# Designing a minibinder for a DUF1788 protein

The target is a DUF1788 domain-containing protein from Chloroflexota.

Target sequence: MTPDDLQALIERLAQGPVVATETGRHLYLWHGDPEVVENIVPPSLRQHLDLRVLVRQLPRTPYAAAEAQRLLRAEIERELREQMTRAPHQVLLVSGCSLLARYRVPLRPFYSFVSDRRVVILVIPRQESEFIPPAELPGFIRLDPAATFTALSRAIGEQSVVQD

Starting binder: SSNLTPEQRQQVNDEIDALNQKELIELFEASMKAQGFTKAQREEIYRQAEKAGVPMAKLVKLFAESGAEVTVYNQLEERRRQ

Co-folded model of the target and the binder:
Amino acid sequence: MTPDDLQALIERLAQGPVVATETGRHLYLWHGDPEVVENIVPPSLRQHLDLRVLVRQLPRTPYAAAEAQRLLRAEIERELREQMTRAPHQVLLVSGCSLLARYRVPLRPFYSFVSDRRVVILVIPRQESEFIPPAELPGFIRLDPAATFTALSRAIGEQSVVQD
Amino acid sequence: SSNLTPEQRQQVNDEIDALNQKELIELFEASMKAQGFTKAQREEIYRQAEKAGVPMAKLVKLFAESGAEVTVYNQLEERRRQ
């Protein structure tokens, strides 16, 4: 799905439920400038979840990776249930996604949250490493063309220079 | 970073080499769209590739190597299911 396709999806979502056709789920990954995605989503649908805030709210600092995973997952599930009540029709922008990789938190809570009325976009700033999604979940659509476009343009240009 | 195993990467390269020109164009267009390229960006890539004389099979491989490896793999999987 392109950014143009995402914008068209959001415009339809503003009118009612939209069935996902590519992955069967409205879960997307954006690796790039967060403002690009913010500007696509109208304020009336836009919701935010910053995972760094959830980590700071944990009842204690976990000592073990399994405990950190369990606690963060539980906080995500709780917040997503509140989001369903607060805004049953929404586009949720999730930030601090490196914490999902760090604590090996699976994406299943987000897959359970998305629907014909709820979209999730996992936002990874350009300077952060992309995390690898868990193998037990379907792939999801990347929305960041900028890094790939720049790298591809450079690689094509290097082919022309070979004539020297 | 790469999300493909060496075996999956070799499979991608082998499948690209096995496609004819029409199939390569279809794969590349679908893959650029799935990677989030705008129409303007796709047109610019074609313009650059034509100017540089980069053949389509090489262009798809450069695209995969430029951070779209998983996208190309998934598009090839989709084509096999048809």

All structures here, and all verdicts on whether a substitution helps or hurts binding, come from computation rather than measurement.

Trial 1. What does Phe63Val do in the binder's fourth helix? Prediction: The substitution is expected to reduce affinity. Phe63 rests against target Leu152, whereas the valine variant cannot be placed on the target with confidence. Valine is also hydrophobic, but it may be too short to fill the space the ring occupies. The starting design remains the current lead.

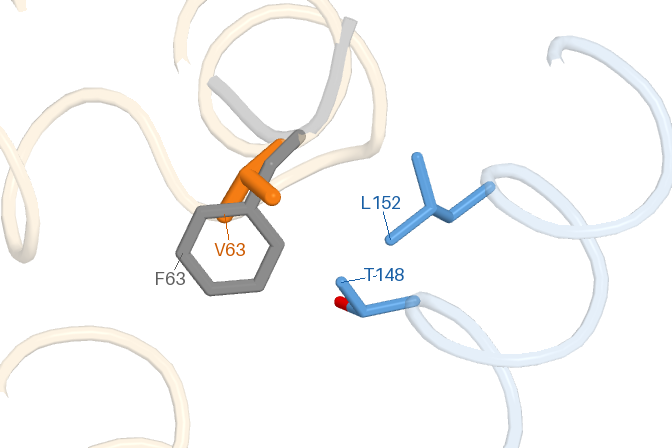
Phe63Val is overlaid near target Thr148 and Leu152, with the old side chain gray, the new one orange and target residues blue. Only one of the repeated predictions is pictured each time, with dashes for its possible hydrogen bonds; only those that persist from model to model count as bonds in the text.

Trial 2. How does the binder respond to Asn3Ala with Gln35Thr? Prediction: The pair is predicted to be beneficial. In the second helix, Thr35 keeps the glutamine's contact with target Thr148 but not its hydrogen bond. Near the N-terminus, Ala3 grazes target Ile132, where asparagine had no lasting partner. The binder also shifts position. These contacts do not clearly explain the gain, and neither substitution can take sole credit. Both enter the current lead.

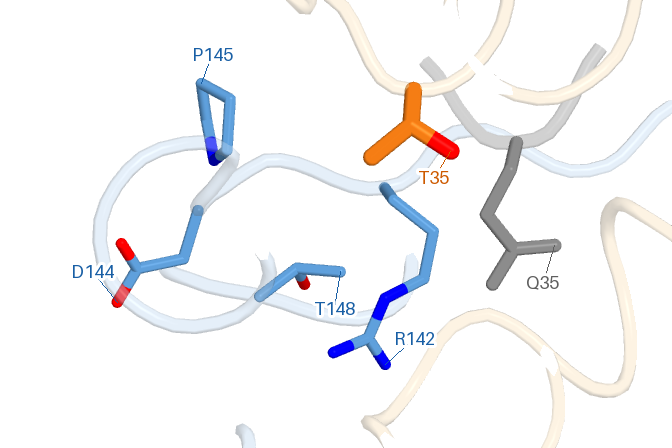
Gln35Thr is shown with target Arg142, Asp144, Pro145 and Thr148.

Trial 3. What comes of combining Ala34Val, Thr35Ser and Leu59Tyr? Prediction: Affinity is expected to fall sharply. In the current lead, binder Ala34 has no regular target contact, Thr35 meets target Thr148, and Leu59 meets target Ile156. The variant gives no reliable bound structure. A bulky, partly polar tyrosine may fit poorly against Ile156, and serine lacks threonine's methyl group, but the effects cannot be separated. None is kept.

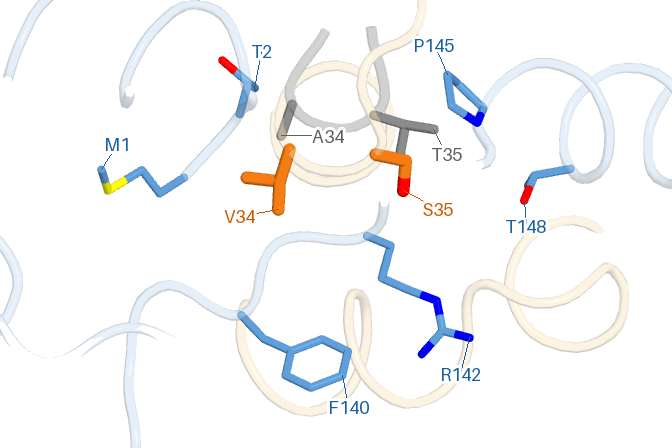
Thr35Ser and Ala34Val appear with target residues including Phe140, Arg142, Pro145 and Thr148.

Trial 4. What is the effect of Ser66Tyr in the binder's fourth helix? Prediction: It is expected to hurt. Ser66 nestles against target Ala151 and Leu152 and hydrogen-bonds to the Leu152 backbone. Tyrosine touches Ala151 and Ala155 instead and loses that bond. The binder moves, and its Phe63 parts from target Thr148. The ring is probably too large for such a close approach, and serine stays.

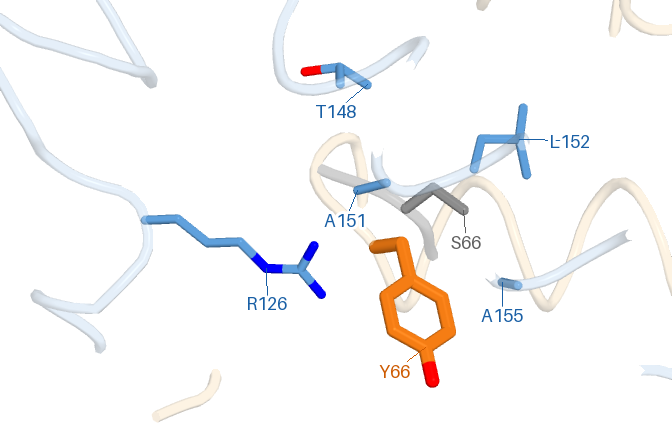
Ser66Tyr is drawn with target Thr148, Ala151, Leu152 and Ala155.

Trial 5. How does Val54Ala fare in the loop after the binder's third helix? Prediction: The substitution is predicted to be deleterious. Valine leans on target Gln159, while the shorter alanine makes no consistent contact. The binder shifts and its Phe37 picks up target Leu152, apparently without making up the difference. Valine's extra reach seems useful here, and it is retained.

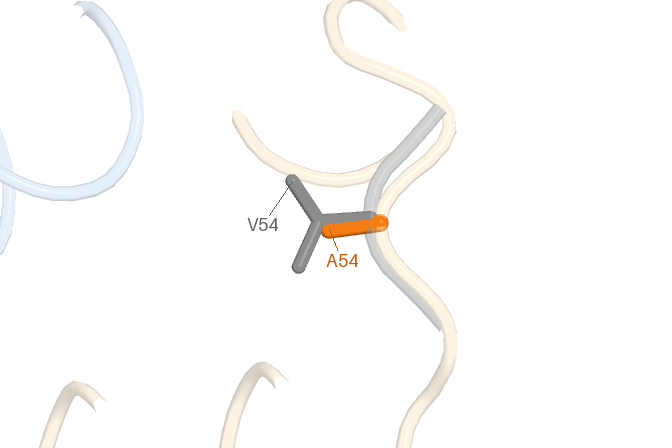
Val54Ala is shown with the old binder overlaid on the new pose and no target residue near enough to draw.

Trial 6. What happens with Thr38Glu, in the loop between the binder's second and third helices? Prediction: It is expected to enhance affinity greatly. Threonine has no stable partner, but glutamate lies against Arg126, in a target loop, and forms a salt bridge with it. The binder repositions, bringing its Val70 against target Gln7 and its Asn74 into a hydrogen bond with target Glu11. A longer, negatively charged side chain suits the arginine, and this anchor may help the fifth helix reach the target's N-terminal helix. Glu38 joins the current lead.

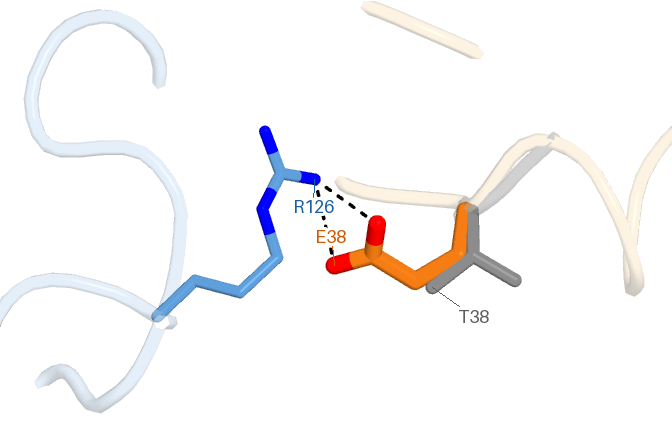
Thr38Glu is shown beside target Arg126, with the old binder overlaid on the new pose.

Trial 7. What do Ala34Leu and Phe37Met do together? Prediction: They are expected to hurt considerably. Binder position 34 only brushes target Val36 with either side chain. Phe37, in the adjoining loop, covers target Pro145, Thr148 and Phe149, and methionine gives up Pro145. Binder Ile45 gains target Ser153, but binder Ser66 loses its bond to the Leu152 backbone. A flexible chain may cover this patch less well than a flat ring, though Leu34 could share the blame. Both are dropped.

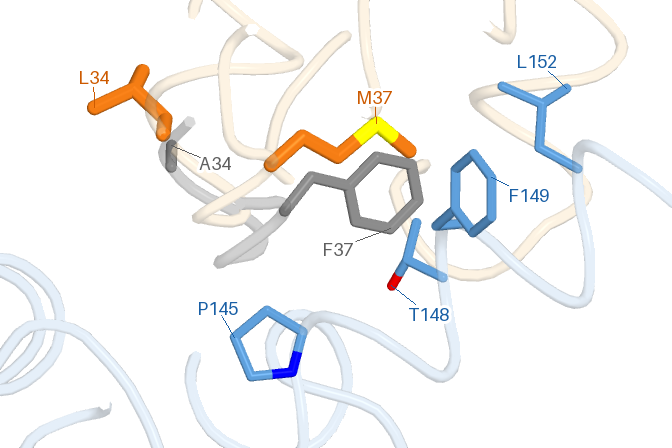
Phe37Met and Ala34Leu are shown with target Pro145, Thr148, Phe149 and Leu152.

Trial 8. Where does Lys33Tyr with Glu38Trp leave the binder? Prediction: A large drop in affinity is expected. Lys33 only skims target Val36, while tyrosine sits against it and hydrogen-bonds to target Glu35. Trp38 spreads over target Gly32, Pro125 and Arg126 but cannot form the salt bridge. The contacts of binder Val70 and Asn74 with target Gln7 and Glu11 also disappear. The added aromatic surface seems a poor trade for the charge pair, so the current lead stands.

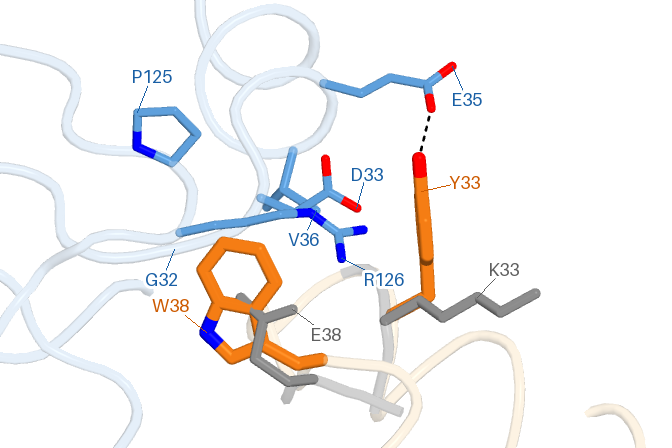
Glu38Trp and Lys33Tyr are drawn with target Gly32, Glu35, Val36, Pro125 and Arg126.

Trial 9. What about Phe28Leu paired with Glu38Gln? Prediction: The combination is predicted to be strongly deleterious. In the binder's second helix, leucine loses the faint contact Phe28 has with target Leu152. Gln38 hydrogen-bonds to target Arg126, but the salt bridge is gone, and binder Val70 and Asn74 again let go of target Gln7 and Glu11. Glutamine is nearly glutamate's shape, which suggests that the charge matters, although Leu28 may contribute to the loss. Neither is adopted.

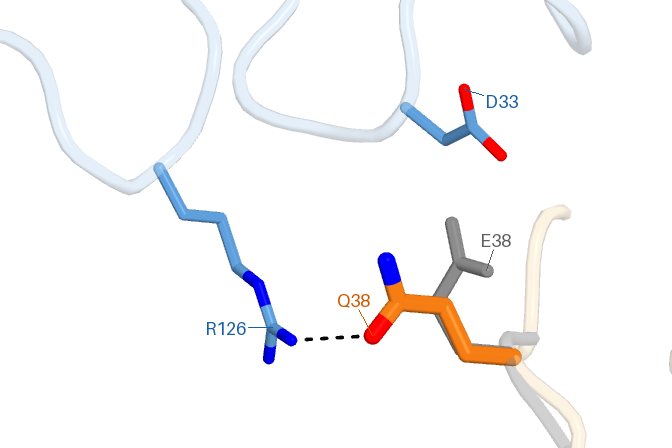
Glu38Gln appears with target Asp33 and Arg126, with the old binder overlaid on the new pose.

Trial 10. How do Thr35Glu, Gln48Lys and Ala52Lys play out? Prediction: Together they are expected to reduce affinity substantially. Binder position 35 trades target Thr148 for a salt bridge with target Arg142. In the third helix, Lys48 loses glutamine's hydrogen bond to target Ser153 and keeps only a light touch on Ser153 and Ile156. Lys52 lies against target Ile156 and Gly157 and bonds to the Gly157 backbone, where alanine made only glancing contacts. The binder shifts, separating its Glu38 from target Arg126 and its Val70 from target Gln7. The new interactions apparently cannot repay those losses, and all three substitutions are discarded.

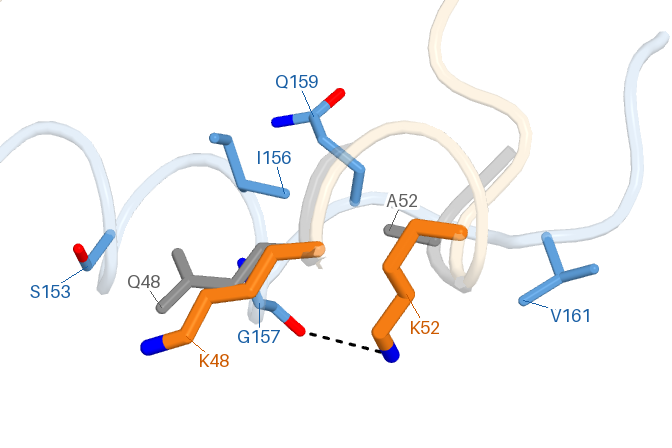
Ala52Lys and Gln48Lys are shown with target Ser153, Ile156, Gly157 and Gln159, with the old binder overlaid on the new pose.

Trial 11. What does Ser66Tyr do now that the binder carries Glu38? Prediction: This time it is expected to hurt badly. Serine still fits against target Ala151 and Leu152 and bonds to the latter's backbone, while the tyrosine variant finds no dependable binding position. Crowding is again a likely cause, and Ser66 stays.

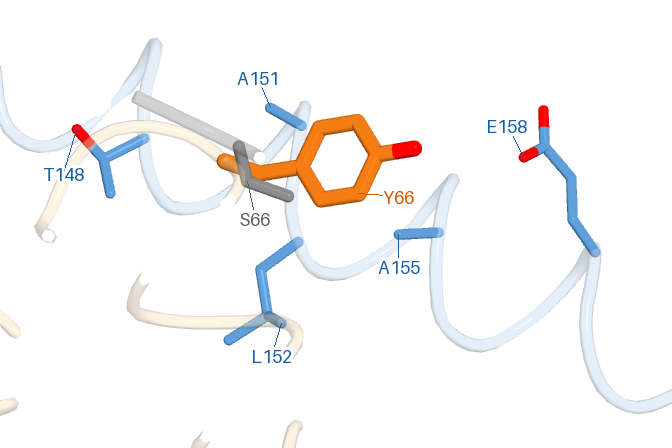
Ser66Tyr is shown with target Thr148, Ala151, Leu152, Ala155 and Glu158.

Trial 12. What follows from Ala3Asn, Glu15Ala and Glu50Lys? Prediction: The set is expected to help. The restored Asn3 settles against target Ala8, which alanine only grazed. Binder positions 15 and 50, in the first and third helices, have no persistent target contact before or after. New hydrogen bonds link the backbone of binder Gly67 to target Thr148, and binder Thr71 to target Gln7. Removing two negative charges might ease the approach to target Asp4, Asp5 and Glu11, but no substitution is tested alone. All three pass into the current lead.

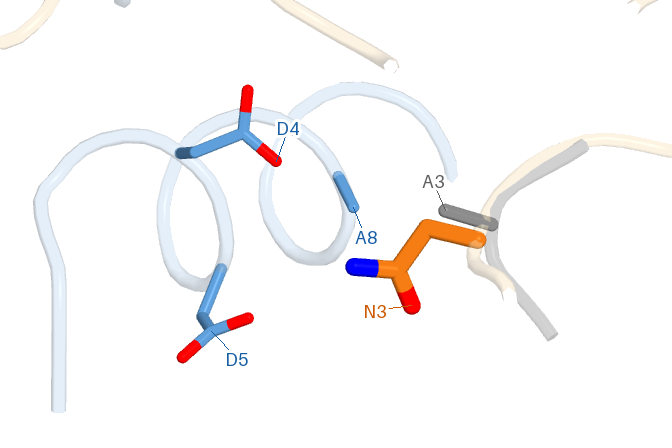
Ala3Asn is drawn with target Asp4, Asp5 and Ala8.

Trial 13. How does the binder's fifth helix respond to Glu69His? Prediction: The change is predicted to be highly deleterious. Both side chains make only marginal contact with target Asp4, so the direct contact explains little. Elsewhere, binder Phe63 and Gly67 lose target Thr148, and the Val70 backbone loses its hydrogen bond to Asp4. Glutamate may help position this part of the binder, and it is kept.

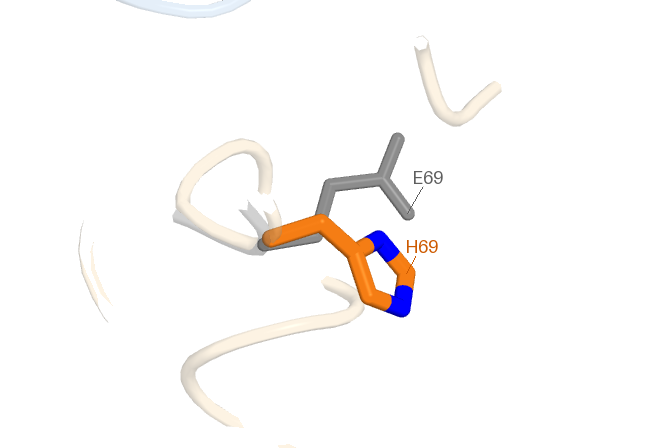
Glu69His is shown with the old binder overlaid on the new pose and no target residue within drawing range.

Trial 14. What happens when Ser66Tyr and Glu69His come together? Prediction: Much weaker binding is expected. The current lead has Ser66 bonded to the backbone of target Leu152 and Glu69 at the fringe of target Asp4, whereas the variant's placement is too uncertain to assign contacts. Each substitution is unfavorable alone, and there is no sign that one compensates for the other. The current lead is unchanged.

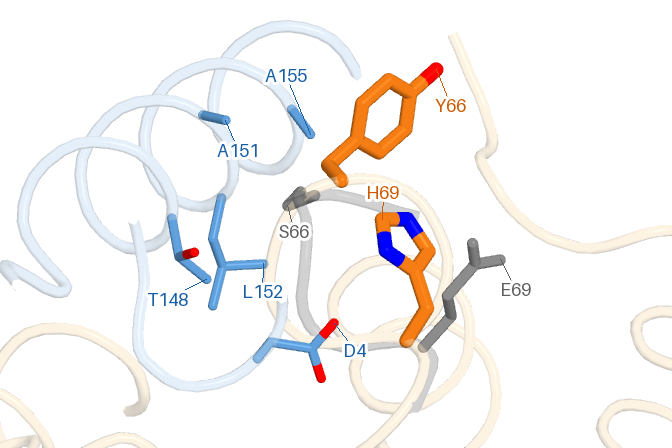
Ser66Tyr and Glu69His are overlaid near target Asp4, Ala151, Leu152 and Ala155.

Trial 15. And Glu43Lys alongside Ser66Tyr and Glu69His? Prediction: The trio is expected to reduce affinity steeply. Position 43, in the binder's third helix, stays clear of the target with either charge. Tyr66 again swaps target Leu152 and its backbone bond for Ala155, while keeping Ala151. The His69 backbone bonds to target Asp4 and binder Leu62 gains target Ile156, but binder Phe63 loses target Thr148. The pattern resembles trial 4, consistent with tyrosine disturbing the fourth helix's fit. None is carried forward.

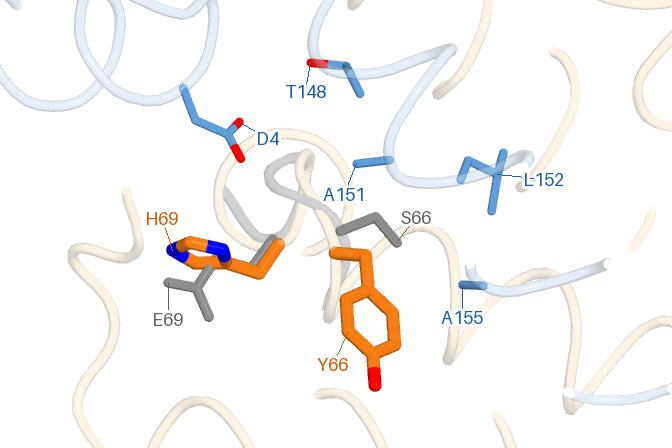
Ser66Tyr and Glu69His appear with target Asp4, Thr148, Ala151, Leu152 and Ala155.

Trial 16. What is the result of Phe37Tyr, Gln41Arg and Ile45Leu? Prediction: They are expected to hurt severely. All three original binder residues touch target Phe149, with Phe37 also covering target Pro145 and Thr148, and Ile45 reaching target Leu152 and Ile156. No trustworthy complex emerges for the variant. Adding a hydroxyl, adding a charge and moving a branch may together spoil a close fit, though the responsible change is unknown. The current lead stays.

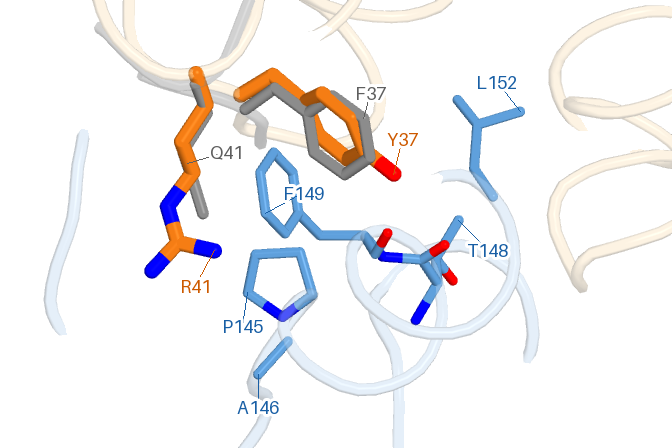
Phe37Tyr and Gln41Arg are overlaid near target Pro145, Thr148, Phe149 and Leu152.

The best design overall comes from trial 12 and differs from the start by Glu15Ala, Gln35Thr, Thr38Glu and Glu50Lys. Its interface is modelled with confidence, and it is predicted to bind far better than the starting binder.

Final binder: SSNLTPEQRQQVNDAIDALNQKELIELFEASMKATGFEKAQREEIYRQAKKAGVPMAKLVKLFAESGAEVTVYNQLEERRRQ

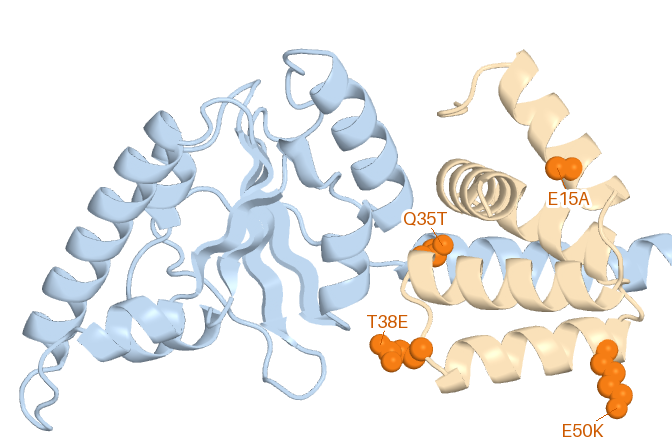
The whole final complex shows the target in pale blue, the binder in pale orange and the side chains that differ from the start as orange spheres.

What does this target want from a binder? The predictions favor close, largely hydrophobic coverage of the target's helical surface from Pro145 to Ser160. Binder Phe37 and Phe63 supply aromatic rings, while Ile45, Val54, Leu59 and Leu62 supply aliphatic side chains. Binder Gln41 and Glu44 flank target Phe149, and Gln48 hydrogen-bonds to target Ser153. At binder position 66, a small serine that can bond to the backbone of target Leu152 is preferred.

Beyond that surface, the predictions favor a negative charge at binder position 38 to pair with target Arg126, the clearest gain from a single substitution. They also favor keeping binder Val70, Thr71 and Asn74 against target Asp4, Gln7, Ala8 and Glu11, with glutamate retained at binder position 69.

The changes to avoid, by these predictions, are shrinking binder Phe63 or Val54, and placing tyrosine at 66 or histidine at 69. Replacing binder Phe37 or Glu38 also looks risky, though both are replaced only in combinations. New contacts are not expected to help when they cost the Arg126 salt bridge or the close fit around target Leu152.